Scientist: The target is a zinc finger protein from Clostridium, or possibly one domain of it: MKKSILPIPTHLKNILIPKGDKNDEFFVAGDIACTCGNKEFSLSYLGAYENEIITLCEYEGVFYLAIECKCKECGKVHLIFDDNLHGWNGFVCGDESGFKGYEDFPMEKFKKLWRCPKCNDEHHEVSVAISSGGKEDFLENCEDTEFSEEDWVNAFSWITISTRCTNCGFIDETWIDYETM

The starting design is a 68-residue minibinder: GEIEVTIYAEDLPDKVEYEVYFFDENGNVVMTVDVILPKDPETGEVDAHRLGMFGKLVRQIARQLAKR

Modelled complex:
């Protein structure tokens, strides 16, 4: 019997290319490629950086963590993760939390460019792994909500983002390793 | 290694000020975080979502520190 693989979240479906033999109904991992085909990106994050860890940052009582990548070749920017939009916290819980968009948040002023800690180069290959509690877990917790059944693919509970510096080869397998619940 | 966490809270009329200390297995402080969460003026309580986010911040840091 062929094994089912966790469907790719909507915002990643055009850029996450599944890879490896560990994918199953609760887990999908793969490499990020731009819609133009290029796999080298500069990375920007919205978050706090302390003690070699990127974590949530706080602004006026609201917490933020977001990761973007910009294609080296065509310049297209791809939103990889935003804790206020994606996963269980952003997608499922956002309406109940009084979710605030970025309308008044000066995102461009607070984004920081990531540079390789070994060689200071800005370009990286990017991999992403997504874990979910699954469809039944979503349906049990979102009964009597406005979500459709198909929305479960966006309610993932964990994201790991890995980087490989394209200049020196340094790999950070847990650059972001974050529970979205 | 194993990370122990201590959270101190100062409960004020309009906010709660948290200090979070992270300790390694030898008892050394390896990180501290200060977070200020406002209270809803109508309820006098910190918003439940913001408390949940604070909890996530603490857990994420502890997890990342433990991997070192």
């Amino acid at each position: 019997m062929k094994k089912s693989i966790l469907p790719i979240p909507t915002h990643l479906k055009n850029i996450l290319i599944p890879k490896g033999d560990k994918n199953d109904e609760f887990f999908v991992a793969g490499d990020i490629a731009c819609t133009c085909g290029n796999k080298e990106f500069s990375l920007s994050y919205l978050g706090a950086y302390e003690n070699e860890i990127i974590t949530l940052c706080e602004y006026e009582g609201v917490f933020y963590l977001a990761i973007e990548c910009k294609c080296k070749e065509c310049g297209k920017v791809h939103l990889i993760f935003d804790d206020n939009l994606h996963g269980w916290n952003g997608f499922v819980c956002g309406d109940e939390s009084g979710f605030k968009g970025y309308e008044d948040f000066p995102m461009e002023k607070f984004k920081k460019l990531w540079r390789c800690p070994k060689c200071n180069d800005e370009h990286h290959e990017v991999s992403v792994a997504i874990s979910s509690g699954g469809k039944e877990d979503f349906l049990e917790n979102c009964e009597d909500t406005e979500f459709s059944e198909e929305d479960w693919v966006n309610a993932f509970s964990w994201i790991t983002i890995s980087t490989r510096c394209t200049n020196c080869g340094f790999i950070d397998e847990t650059w972001i390793d974050y529970e979205t619940m | 290694g194993e990370i122990e966490v201590t959270i101190y809270a100062e409960d004020l009329p309009d906010k709660v000020e948290y200090e979070v200390y992270f300790f390694d297995e030898n008892g050394n402080v390896v990180m501290t975080v200060d977070v200020i969460l406002p209270k809803d003026p109508e309820t006098g309580e910190v918003d439940a979502h913001r408390l949940g986010m604070f909890g996530k911040l603490v857990r994420q840091i502890a997890r990342q520190l433990a991997k070192r």

Where do they meet?

Colleague: The binder's helix lies across target I53, T55, L56, F63 and Y178, with basic side chains reaching the target's acidic D83, D177 and E179. The binder's third strand meets target E50, N51 and F63. All structures here, and all verdicts on binding, are computed rather than measured.

Scientist: What is the net effect of Q64→R on the starting design?

Colleague: A large predicted gain in binding. This helix position keeps its contact with target I53 and its hydrogen bond to the T174 backbone, while arginine also lies against target D177. Reaching that acidic residue plausibly helps, although binder R63 loses its salt bridge to target E179. This candidate becomes the incumbent, the best design so far and the basis for further substitutions.

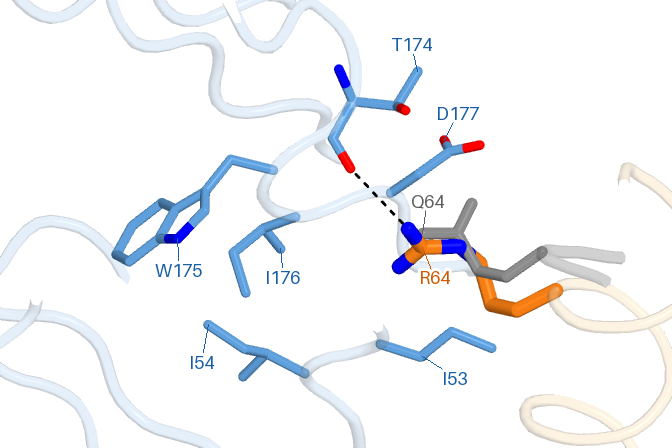
Q64→R near target I53, T174 and D177, with the old side chain gray, the new one orange and target residues blue. Each close-up shows one of several predicted models, with close polar atoms joined by dashes; the text follows the consensus of the predictions, so the two can differ.

Scientist: How does L57→M + R64→I + K67→Y fare against the incumbent?

Colleague: It is predicted to fare worse. In the helix, methionine still covers target L56 and F63, but isoleucine keeps only target I53, and tyrosine gives up the salt bridge to target D177. Removing positive charges beside that acid may be the cost, though no substitution is isolated.

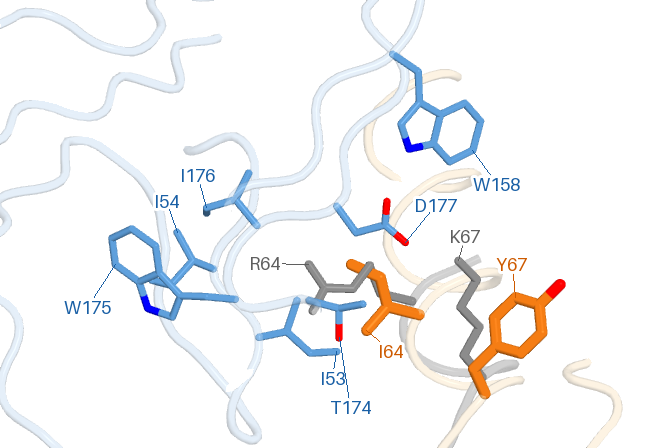
R64→I and K67→Y near target I53, T174 and D177.

Scientist: Is the V35→T candidate a stronger or weaker binder?

Colleague: Much weaker, as modelled. On the third strand, valine rests against target E58, whereas threonine hydrogen bonds to it. Contacts with target L56, C57 and F63 are lost elsewhere, suggesting that the new bond does not repay the disturbed packing.

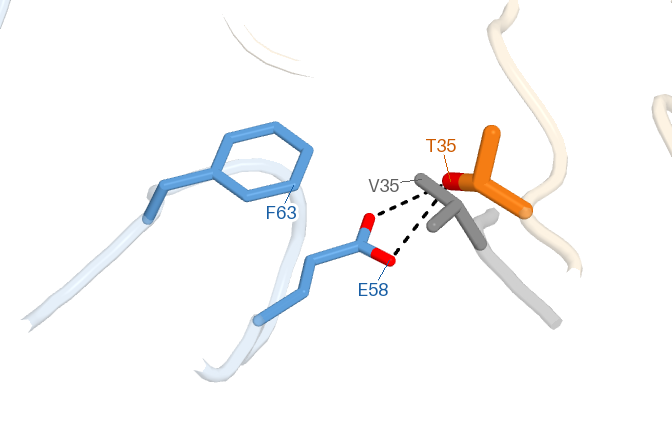
V35→T beside target E58 and F63.

Scientist: Is I36→V good or bad news for binding?

Colleague: Neither; predicted binding is about the same. Both side chains only graze target E58 and G61 from the strand, so trimming a carbon probably matters little. The incumbent keeps I36.

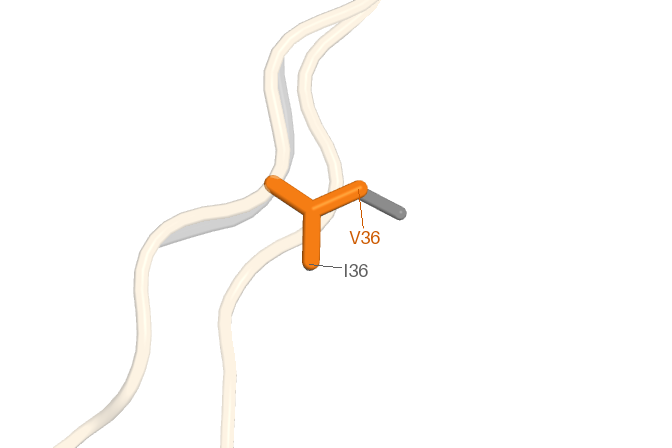
I36→V, with no target residue close enough to be drawn.

Scientist: What does K56→N do to binding overall?

Colleague: It brings a large predicted loss. From the helix, lysine forms a salt bridge with target D83 and hydrogen bonds to target Y178 and the T180 backbone. Asparagine still touches target Y178 and bonds to the E179 backbone but, being short and neutral, apparently cannot replace that network.

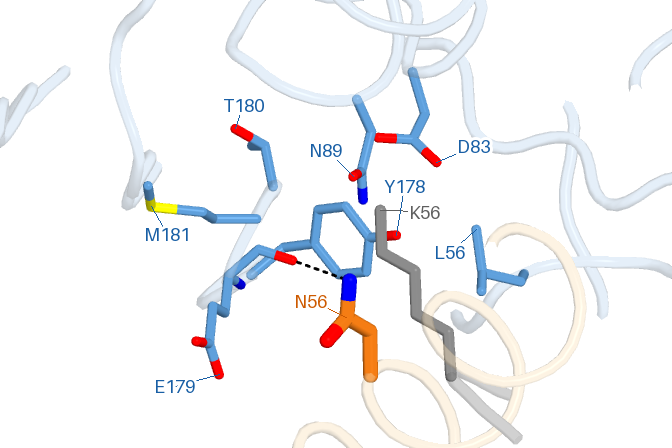
K56→N among target D83, Y178, E179 and T180.

Scientist: How does V35→F compare with the incumbent?

Colleague: It fares far worse in the prediction. No reliable bound arrangement emerges, so contacts cannot explain the result. The ring may simply be too large for the space valine occupies beside target E58.

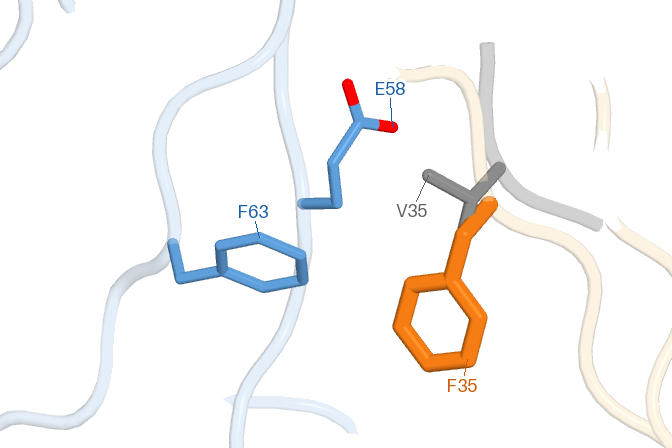
V35→F with target E58 and F63.

Scientist: Does R68→K make the binder stronger or weaker?

Colleague: Neither; it is predicted to be about on par. At the binder's tail, lysine preserves the salt bridge to target E52 and the hydrogen bond to the target N51 backbone, so either basic residue seems to serve. The incumbent retains R68.

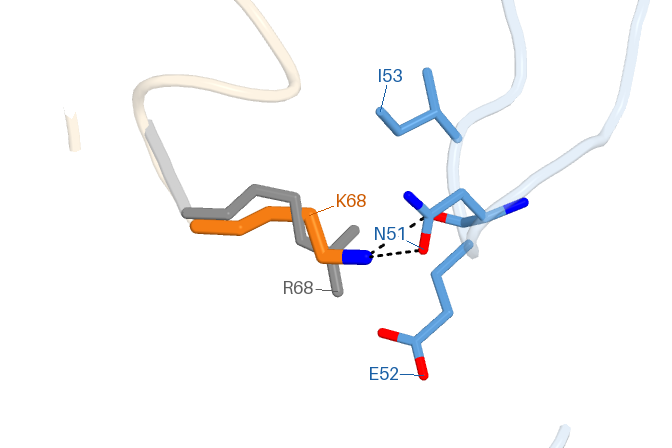
R68→K beside target N51 and E52.

Scientist: What is the news for R63→V?

Colleague: Bad, with weaker binding expected. This helix arginine lies against target W158 and engages target D177 through both a salt bridge and a backbone hydrogen bond. Valine makes no lasting contact, presumably for lack of reach and charge.

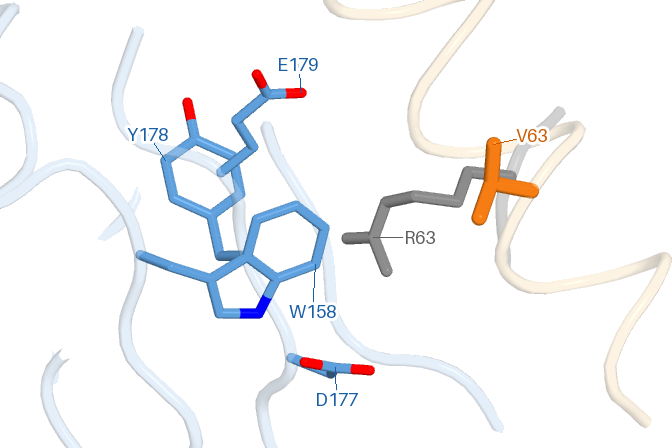
R63→V near target W158 and D177.

Scientist: What is the net effect of R68→Y?

Colleague: A predicted loss. Tyrosine only brushes target E52, giving up the salt bridge and the bond to target N51. Since lysine is tolerated here, a flexible, positive side chain looks like the useful feature.

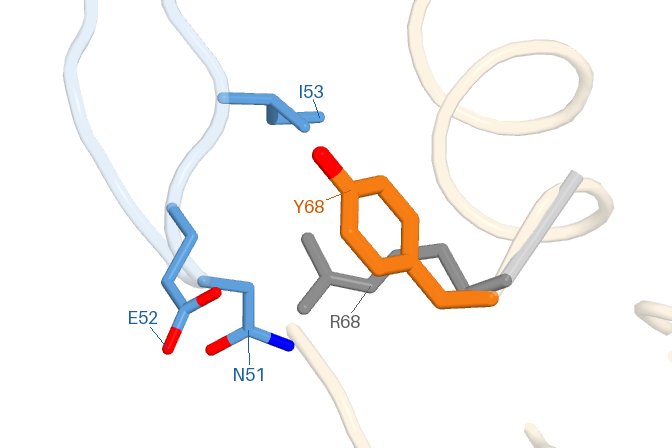
R68→Y beside target N51 and E52.

Scientist: How does R50→T + K56→M + L65→N fare?

Colleague: Far worse, by prediction. Along the helix, threonine loses the bond to the target G61 backbone. Methionine touches target N89 and T180 but lacks lysine's polar bonds, and asparagine trades packing against target I53 for a bond to target N51. The earlier K56→N result makes position 56 a suspect, but the blame cannot be apportioned.

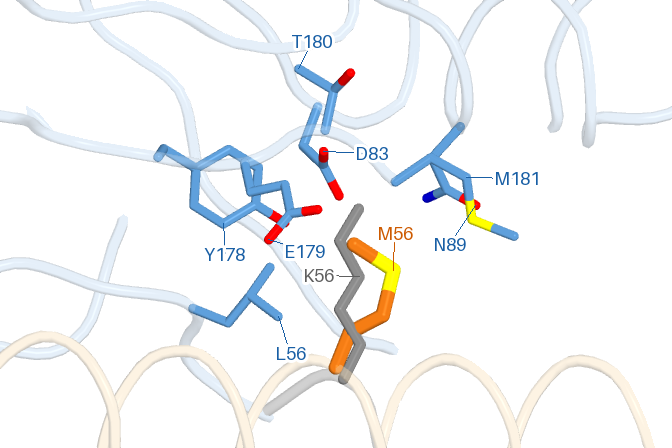
K56→M among target D83, N89, Y178 and T180.

Scientist: Is R64→K stronger or weaker than the incumbent?

Colleague: Much weaker, as computed. Lysine keeps target I53 and bonds to the target backbone at T174 and W175, but no longer lies against D177. Binder V35 also loses target E58, and binder F54 loses target F63. Charge alone seems insufficient here; arginine's broad, flat tip may be what fits.

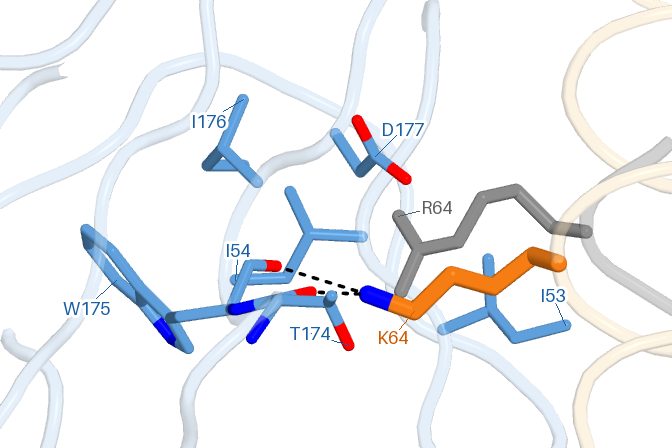
R64→K near target I53, T174, W175 and D177.

Scientist: Is V35→N + H49→V + K67→V good or bad news?

Colleague: Very bad news for predicted binding. Asparagine loses target E58, V49 meets target F63 where histidine grazed target N89, and V67 cannot form the salt bridge to target D177. The whole binder shifts, and its V30 loses a backbone hydrogen bond to target N51. Any of the substitutions could contribute.

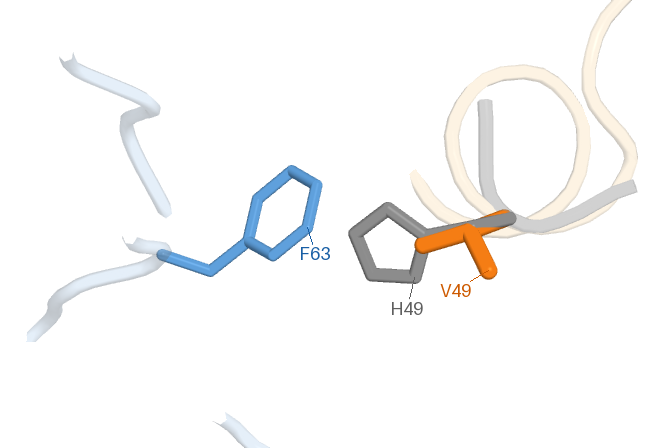
H49→V near target F63, with the old binder laid onto the new pose.

Scientist: What is the net effect of H49→Y + G52→W + Q60→N?

Colleague: A predicted gain. In the helix, tyrosine hydrogen bonds to target N89, which histidine hardly reached, and rests against target E96 and S97. Tryptophan covers target N89 and M181, where glycine had no stable contact. Asparagine keeps glutamine's contacts with target Y178 and E179. The aromatic rings plausibly help by widening the interface, though none of these substitutions is tested alone. All three carry forward into the new incumbent.

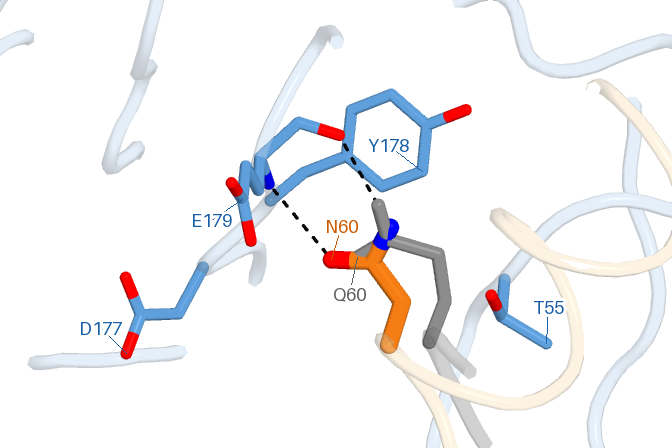
Q60→N near target T55, Y178 and E179.

Scientist: How does V30→N + L37→M + M53→L fare against that incumbent?

Colleague: Worse, according to the prediction. Strand position 30 keeps its backbone bond to target N51, while strand position 37 and helix position 53 both stay against target F63. The contacts do not explain this loss.

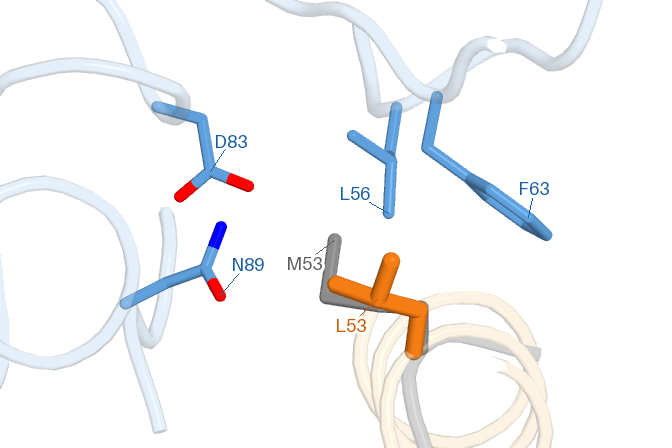
M53→L near target L56 and F63.

Scientist: Is the R64→Y candidate stronger or weaker?

Colleague: Weaker, as modelled. Tyrosine retains target I53 but loses target D177 and the T174 backbone bond, and binder V30 loses its bond to target N51. Covering I53 alone appears not to replace what arginine does.

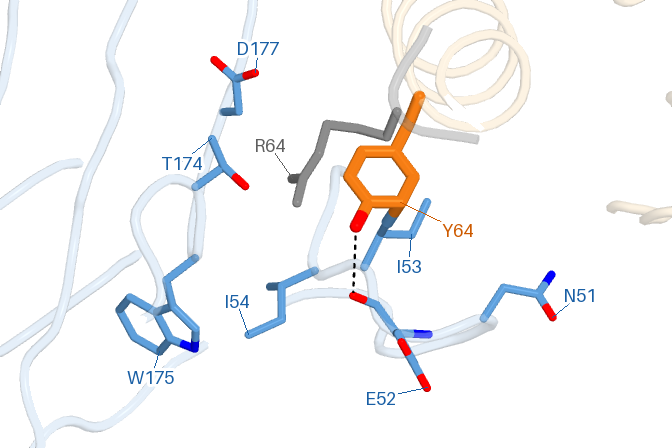
R64→Y near target I53, T174 and D177.

Scientist: What is the news for L57→Y + N60→W + L65→K?

Colleague: Very bad, with much weaker binding expected. The new helix residues bond to the target backbone at L56, D177 and N51 respectively, and tryptophan spreads over target T55, L56, L65 and Y178. However, binder K56 loses its links to target D83 and the T180 backbone. The added bulk may displace that lysine, costing more than the new contacts supply.

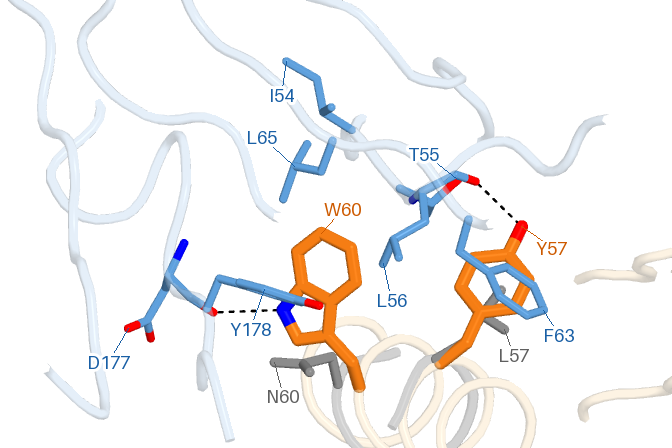
N60→W and L57→Y among target T55, L56, F63 and Y178.

Scientist: What does K56→I + L57→F + R59→F do overall?

Colleague: It causes a large predicted loss of binding. Isoleucine touches target Y178 and M181 without lysine's salt bridge or hydrogen bonds. Binder F57 keeps target L56 and F63, while binder F59 trades a bond to the target M181 backbone for contact with target E179. This polar patch seems poorly served by nonpolar side chains, though the individual effects are not separated.

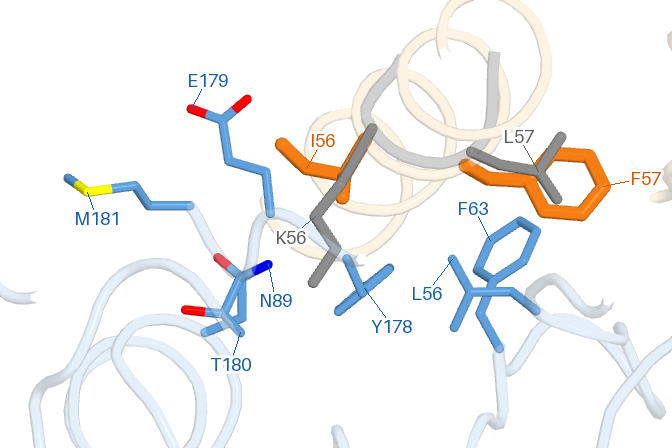
K56→I and L57→F near target L56, F63, Y178 and M181.

Scientist: Which design is best overall?

Colleague: The one carrying H49→Y + G52→W + Q60→N + Q64→R, which has a confidently modelled interface and is predicted to bind far better than the start: GEIEVTIYAEDLPDKVEYEVYFFDENGNVVMTVDVILPKDPETGEVDAYRLWMFGKLVRNIARRLAKR

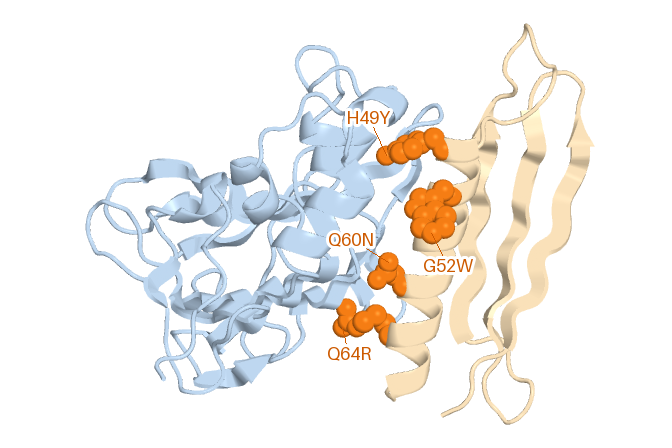
The final complex, with the target pale blue, the binder pale orange and side chains that differ from the start as orange spheres.

Scientist: So what does this target want from a binder?

Colleague: The predictions favor a helix with long, basic side chains facing the target's acids and exposed backbone. The clearest cases are binder K56 at target D83, Y178 and T180, binder R63 at target W158 and D177, and binder R64 at target I53, T174 and D177. Position 64 prefers arginine even to lysine, whereas position 68 accepts either.

They also favor a small, nonpolar valine at binder position 35 and, as a set, Y49, W52 and N60, with the rings near target N89. Binder L37, M53 and L57 supply nonpolar cover for target F63, although they are only changed in combinations.

They disfavor removing those positive charges, putting a polar or bulky residue at 35, and combining large rings at 57 and 60 with lysine at 65. An added hydrogen bond is no assurance of better predicted binding when existing contacts are lost along the way.